# A minibinder against a Shewanella plasmid stabilisation protein

The target is a plasmid stabilisation system protein from Shewanella, or possibly one domain of it. Its site comprises a helical stretch, the loop that follows, and neighbouring strands.

Target sequence: MNNALEILYTEAFKADVKIAINWKSKVIGLAEARDLIKGLLRDIDNQIRLFPESGSQIDFVPIGVHYSALLKGDYRAVYKIEQDSSGKMTIYLLMFCHQRMDYQTLMRQRHMMKIMNK

Starting binder, 79 residues: SPAGPYSAEELVAIFRRVAGESFSDDPAVLRRAALRFVSLLERADPALAALYLDPEVSEEERRRVYREGQERIVEFRSQ

Co-folded model of the target and the binder:
């Protein structure tokens, strides 16, 4: 059996990346910030493809939402693993933020906003 | 395969240093990843695997080889 894996970059994740590049560019310049974060994204993508279980597990209470987080450099990527009955694994990259941000509170806030359809 | 001179514990120690704090704290996850990484890299690029395991390589260079190795494995498996 061949276990297929697909990584999907959500619009929220892509928007987070643009924000991160903008903030970092104020310190090291735009070209350097893009190169740095692009390299981190490549490292994240590779690690998830090889070791999808390697992230720290985040469990929101109440039950029903399970996320994983990876720290690369000064940044954290939050992702969700979904697996169908055929064994196909789909990974959704949900959030990208600086390591000092309270990403669990941010994820909780984004979840609540999604429920309210805003 | 060059696993002969290294114990599993040594391979885990090497892997932990290059993978950093972002990798799971679960010892079973770390052990599986450490051993699997070497096995996959040896199949994808034996020369790079030898460099990864070389005790004379600096930690900075070993981290570079680790990152390149992951990319090489991903490329190899996508064929």
């Amino acid at each position: 059996m061949n276990n297929a894996l697909e990584i999907l970059y959500t619009e929220a994740f892509k928007a987070d990346v643009k924000i991160a590049i903008n903030w970092k560019s104020k310190v090291i310049g735009l070209a350097e910030a893009r190169d740095l974060i692009k390299g981190l994204l490549r490292d994240i993508d590779n690690q998830i493809r090889l070791f999808p279980e390697s992230g720290s597990q985040i469990d929101f209470v109440p039950i029903g939402v399970h996320y994983s987080a990876l720290l690369k450099g000064d940044y954290r990527a939050v992702y969700k693993i979904e697996q169908d009955s055929s064994g196909k694994m789909t990974i959704y990259l949900l959030m990208f933020c600086h390591q000092r941000m309270d990403y669990q509170t941010l994820m909780r806030q984004r979840h609540m906003m999604k429920i309210m359809n805003k | 395969s060059p696993a002969g001179p290294y114990s599993a514990e040594e391979l885990v120690a090497i892997f932990r240093r290059v993978a950093g704090e972002s990798f799971s704290d679960d010892p079973a996850v770390l052990r599986r990843a450490a051993l699997r990484f070497v096995s996959l890299l040896e199949r994808a690029d034996p020369a790079l695997a030898a460099l990864y395991l070389d005790p004379e390589v600096s930690e900075e260079e070993r981290r570079r080889v680790y990152r390149e190795g992951q990319e090489r494995i991903v490329e190899f498996r996508s064929q």

The target's helix presents Arg42, Asp43, Asn46, Gln47 and Leu50, its loop Phe51 and Glu53 to Gly55, and its strands Ser56, Leu71 and Lys72. All structures and binding effects here are computed estimates, not measurements. Each mutant is compared with its parent, the best design so far, and replaces it only if predicted to bind better.

## 1. Ser22Ile + Ala33Tyr + Phe37Trp

For Ser22Ile + Ala33Tyr + Phe37Trp, predicted binding is much lower, and no reliable pose emerges. In the parent, Ser22 of helix 1 hydrogen-bonds to the backbone of target Leu71, while Ala33 and Phe37 of helix 2 rest against target Phe51. Isoleucine has no hydroxyl, and the larger aromatics may crowd Phe51, but these effects cannot be separated.

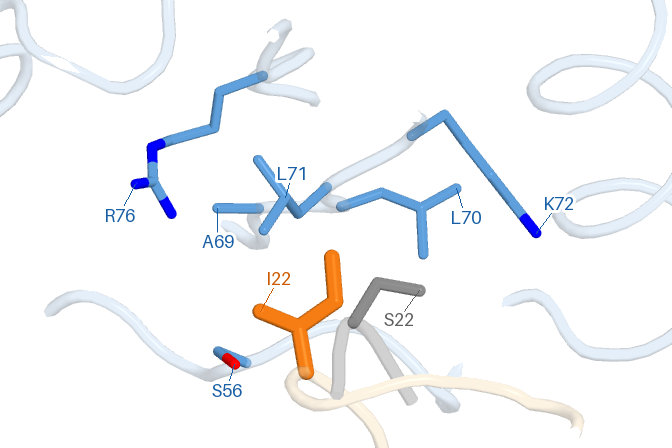
Ser22Ile near target Leu70, Leu71 and Lys72, with the old side chain gray, the new one orange and target residues blue. The close-ups each come from a single predicted structure, whose polar contacts are dashed; the text follows the consensus of the predictions, so the two can differ.

## 2. Gln70Met + Glu71Asp

In predicted binding, the Gln70Met + Glu71Asp mutant is improved. On binder helix 4, Gln70 meets only target Leu50, whereas the flexible, nonpolar Met70 lies across Asn46, Gln47, Leu50 and Phe51. Glu71 merely grazes target Arg42 and Asn46, but the shorter Asp71 forms a salt bridge with the first and a hydrogen bond with the second. Either mutation could account for the gain.

Elsewhere, binder Ser22 shifts from target Leu71 to Gln47, and binder Arg36 replaces Phe37 against target Phe51. This mutant becomes the parent.

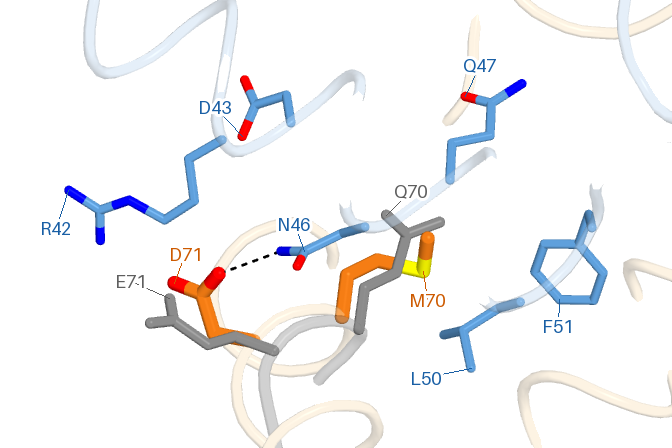
Gln70Met + Glu71Asp beside target Arg42, Asn46, Gln47, Leu50 and Phe51.

## 3. Ser22Glu + Ser24Glu

When the binder is modified by Ser22Glu + Ser24Glu, its predicted affinity falls sharply, leaving its placement uncertain. The parent's Ser22 hydrogen-bonds to target Gln47 and touches Lys72, and its Ser24 pairs backbone to backbone with target Ser54. Long, charged side chains may be hard to fit where this segment approaches the target so closely.

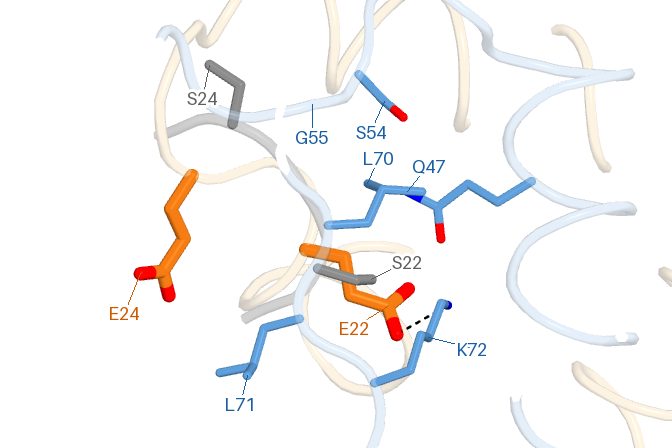
Ser22Glu + Ser24Glu near target Gln47, Ser54 and Lys72.

## 4. Pro5Arg

If Pro5Arg is introduced, the binder is expected to be an essentially unchanged partner. Neither side chain at this loop position makes lasting contact with the target, so the added charge has no evident partner there.

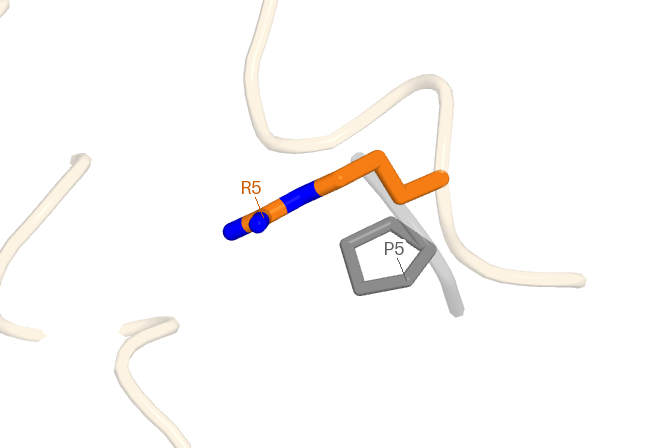
Pro5Arg, with no target residue close enough to draw.

## 5. Ala28Glu

The predicted change in binding for Ala28Glu is a large decrease. Position 28 in binder helix 2 has no steady contact with the target before or after, so the contacts do not explain the loss.

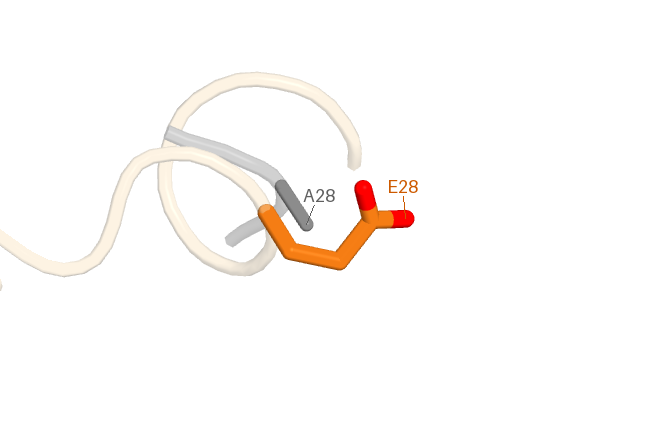
Ala28Glu, with no target residue within drawing range.

## 6. Ala33Met

For Ala33Met, computed binding is far lower, with no dependable docking arrangement. The methyl group of binder Ala33 sits against target Phe51. Methionine is also nonpolar but much longer, which suggests that space beside the ring is limited. Tyrosine in mutant 1 may have met the same obstacle.

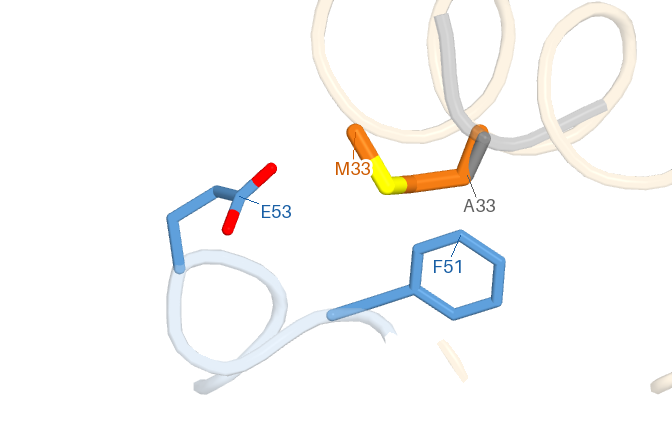
Ala33Met beside target Phe51 and Glu53.

## 7. Ser22Glu + Phe23Gly + Ser24Glu

The Ser22Glu + Phe23Gly + Ser24Glu mutant is severely impaired in predicted binding and has no convincing pose. Glycine removes the binder loop's aromatic ring, which lies against target Gln47, Phe51 and Ser54. Since the glutamates already give a large predicted loss in mutant 3, the cost of removing the ring cannot be judged here.

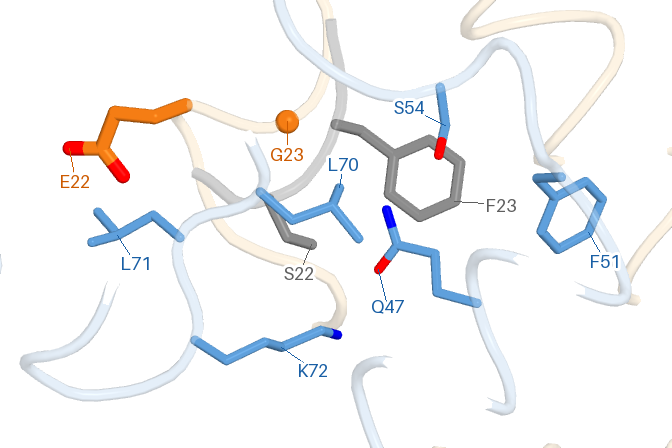
Ser22Glu and Phe23Gly, overlaid on the parent's pose, near target Gln47, Phe51, Ser54 and Lys72.

## 8. Ser22Asp + Arg43Thr + Met70Leu

With Ser22Asp + Arg43Thr + Met70Leu, modelled affinity drops steeply and the complex becomes uncertain. Aspartate puts a charge where binder Ser22 bonds to target Gln47, and branched leucine may not follow the surface that Met70 covers. Binder Arg43 has no steady target contact, though threonine could weaken its helix. Any of these may contribute.

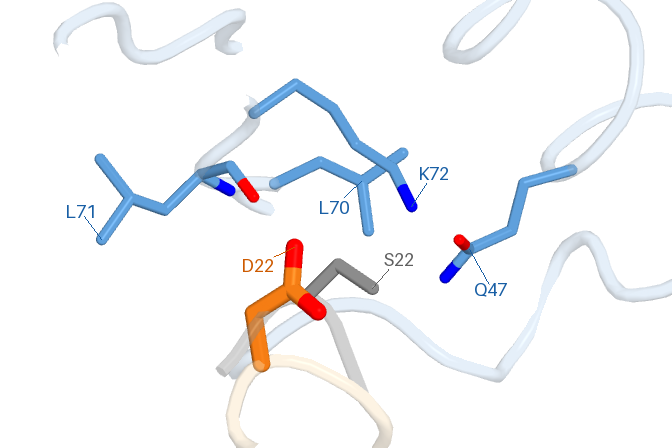
Ser22Asp near target Gln47, Leu71 and Lys72.

## 9. Val29Ile

If Val29Ile is engineered into the binder, the target is predicted to hold it about as tightly as before. Val29 of helix 2 only brushes target Glu53 and Ser54. The longer isoleucine settles against Ser54, but this small polar residue probably offers little hydrophobic reward.

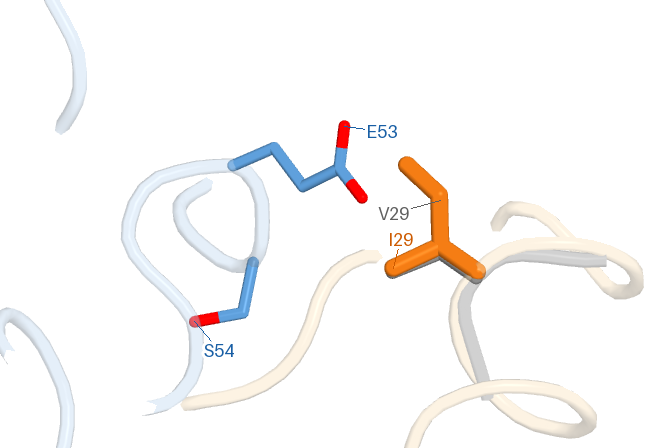
Val29Ile beside target Glu53 and Ser54.

## 10. Arg67Asn + Asp71Ser + Val74Arg

The computed effect of Arg67Asn + Asp71Ser + Val74Arg is a large decrease in binding, without a trustworthy pose. Helix 4 loses the charges that pair binder Arg67 with target Asp43 and binder Asp71 with target Arg42. Val74, which rests on target Asn46 and Leu50, becomes a bulky cation near target Arg42 and Arg49. Poorer charge matching is a plausible combined cause.

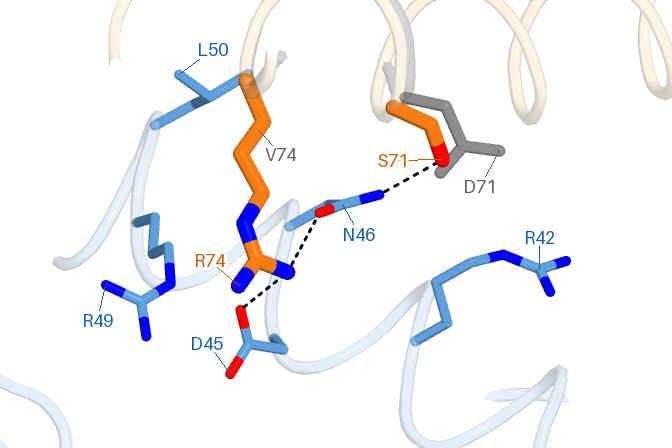
Val74Arg and Asp71Ser near target Arg42, Asn46, Arg49 and Leu50.

## 11. Val29Thr + Gln79Met

For Val29Thr + Gln79Met, predicted binding is steady. Binder Thr29 reaches target Ser54, as isoleucine did, and the terminal position 79 stays clear of the target. Binder Ser22 moves from target Gln47 and Lys72 back to Leu71, while the backbone of binder Phe23 takes up a bond to Gln47. These arrangements appear roughly equivalent.

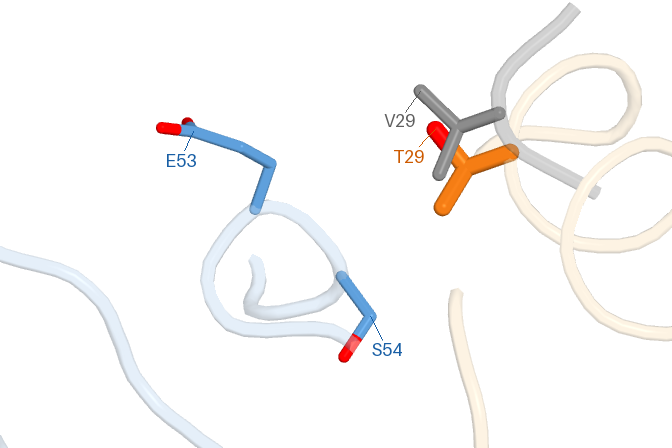
Val29Thr beside target Glu53 and Ser54.

## 12. Phe23Leu + Ser24Ala + Arg77His

In modelled binding, the Phe23Leu + Ser24Ala + Arg77His mutant is greatly impaired, and its position on the target is unresolved. Leucine lacks the flat face that binder Phe23 offers target Phe51. Alanine could in principle keep the backbone bond to target Ser54, and binder Arg77 only skims target Met1 and Leu50. The lost ring is thus a likely cause, though not an isolated one.

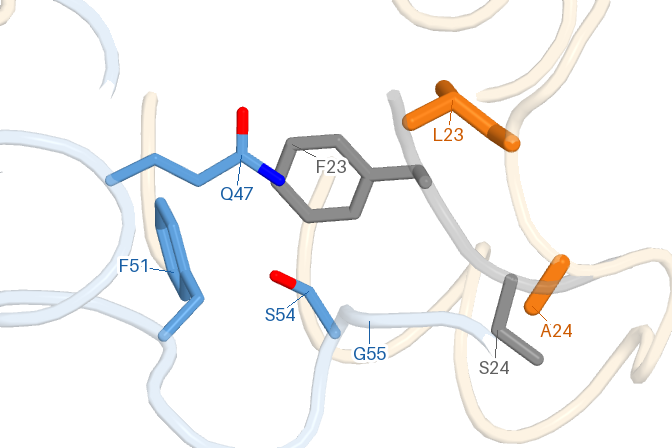
Phe23Leu and Ser24Ala, overlaid on the parent's pose, near target Gln47, Phe51, Ser54 and Gly55.

## 13. Phe23Ser + Arg67Ser + Asp71Asn

When the binder carries Phe23Ser + Arg67Ser + Asp71Asn, its expected affinity falls a long way, and no pose is well supported. The loop loses its aromatic ring, and helix 4 can no longer form salt bridges to target Asp43 and Arg42. With both regions altered, neither can be singled out.

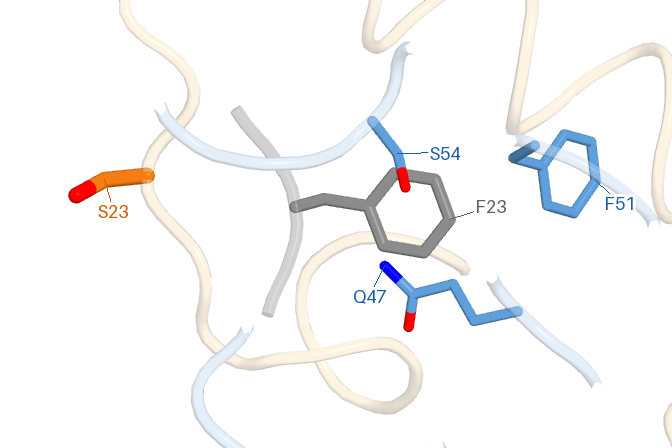
Phe23Ser, overlaid on the parent's pose, near target Gln47, Phe51 and Ser54.

## 14. Phe23Thr

If Phe23Thr is introduced, the binder is predicted to be a much looser partner, with no reliable pose. This mutant isolates position 23. Small, polar threonine presumably cannot fill the space between target Gln47, Phe51 and Ser54, a reading consistent with the mutants carrying glycine, leucine and serine there.

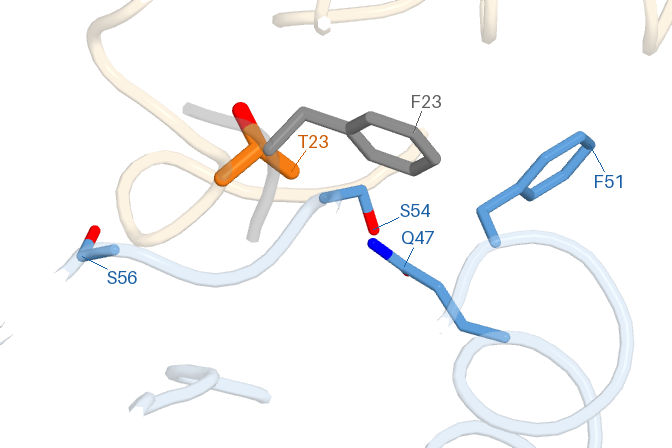
Phe23Thr near target Gln47, Phe51 and Ser54.

## 15. Ser24Asn

The predicted change in binding for Ser24Asn is an increase. Binder Asn24 keeps the backbone pairing with target Ser54, adds hydrogen bonds to the backbone of Glu53 and Gly55, and lies against Gly55 and Ser56. A short, neutral amide can both donate and accept hydrogen bonds, which probably suits this exposed backbone better than the long, charged glutamate tried earlier. This mutant becomes the parent.

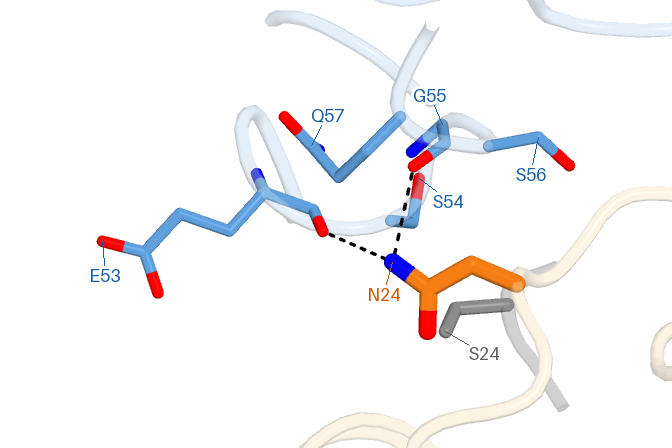
Ser24Asn beside target Glu53, Ser54, Gly55 and Ser56.

## 16. Arg36Val + Asp71Pro

For Arg36Val + Asp71Pro, predicted binding is much lower. Binder Val36 still touches target Phe51, as arginine does. Pro71, however, gives up the salt bridge to target Arg42 and the hydrogen bond to Asn46, and may distort helix 4. The contacts point to position 71, although valine may share responsibility.

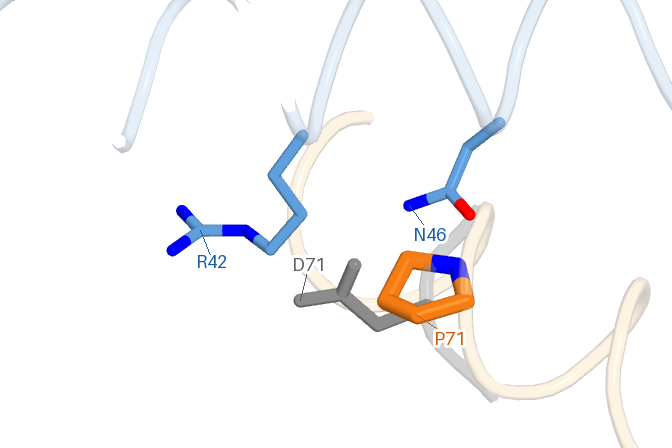
Asp71Pro near target Arg42 and Asn46.

## 17. Glu68Leu

In predicted binding, the Glu68Leu mutant is essentially unchanged. Although position 68 lies on helix 4 beside binder Arg67, neither glutamate nor leucine engages the target consistently, so the new nonpolar surface apparently goes unused.

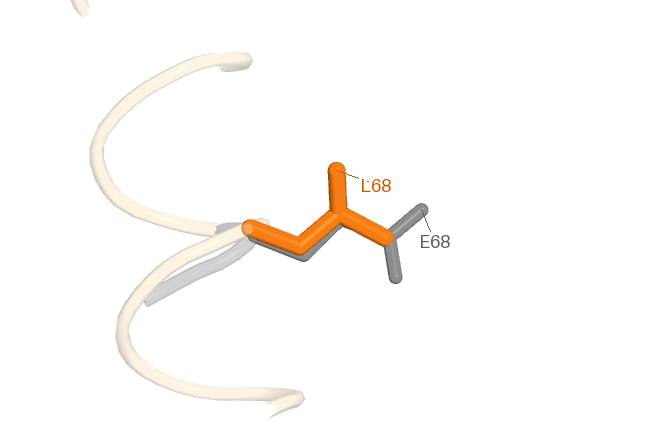
Glu68Leu, with no target residue near enough to draw.

## 18. Pro5Arg + Ala28Glu + Glu68Leu

When the binder is modified by Pro5Arg + Ala28Glu + Glu68Leu, its computed affinity rises. None of these residues makes steady contact with the target, and the only added contact is binder Asn24 resting on target Ser54. Singly, Pro5Arg and Glu68Leu are predicted to be neutral and Ala28Glu very harmful, although Pro5Arg and Ala28Glu were tried before Asn24 was present. The contacts do not explain this reversal. The combination becomes the parent.

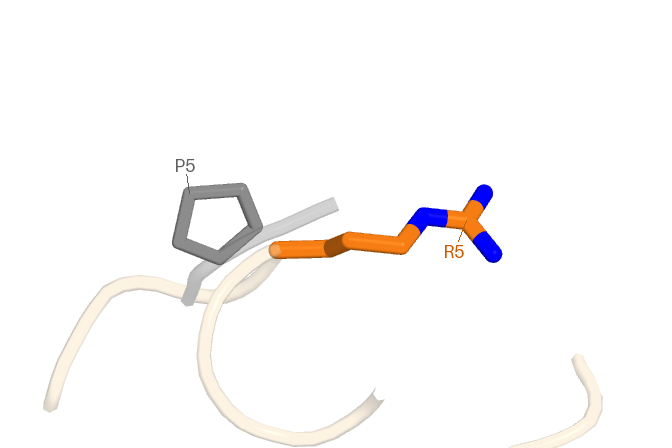
Pro5Arg, with no target residue in drawing range.

## 19. Ser22Ala + Arg77Lys

If Ser22Ala + Arg77Lys is engineered in, the target is expected to find the binder a far looser partner. Binder Ala22 still touches target Lys72 and bonds to Gln47 through its backbone, but the hydroxyl's bond is gone. Binder Lys77 leans on target Leu50, which arginine only grazes, and binder Asn24 loses its packing against target Gly55. The missing hydroxyl may matter most, but Arg77Lys cannot be excluded.

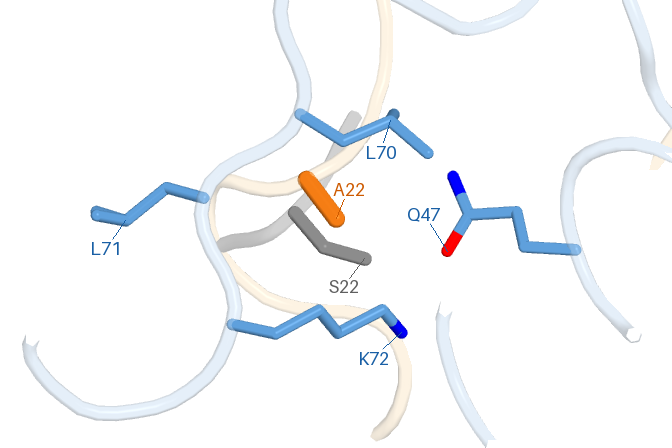
Ser22Ala near target Gln47, Leu71 and Lys72.

## What the target asks of a binder

The best design is mutant 18, which carries Pro5Arg + Ser24Asn + Ala28Glu + Glu68Leu + Gln70Met + Glu71Asp. It is predicted to bind far better than the starting binder, through a confidently modelled interface.

Final sequence: SPAGRYSAEELVAIFRRVAGESFNDDPEVLRRAALRFVSLLERADPALAALYLDPEVSEEERRRVYRLGMDRIVEFRSQ

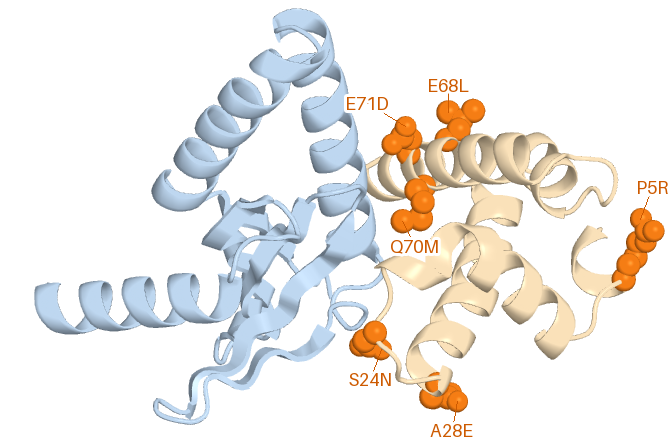
The final complex, with the target pale blue, the binder pale orange and side chains that differ from the start as orange spheres.

The predictions favor nonpolar cover for target Leu50 and Phe51. The binder supplies it with an aromatic Phe23, a small Ala33 and a flexible Met70, supported by Arg36, Ile73 and Val74. Along the target's helix they favor matched charges: binder Arg67 faces Asp43, and binder Asp71 and Glu75 face Arg42. On either side of binder Phe23 they favor compact, neutral polar residues, with Ser22 bonding to target Gln47 and Asn24 to the backbone from Glu53 to Gly55.

The predictions count against losing the ring at binder position 23 or adding bulk at 33. On the evidence of combined mutations, they also discourage replacing Ser22, placing acids at 22 and 24, and removing the charges or breaking the helix at 67 and 71. Position 29 tolerates modest changes, while positions away from the interface are best judged in the design that will carry them.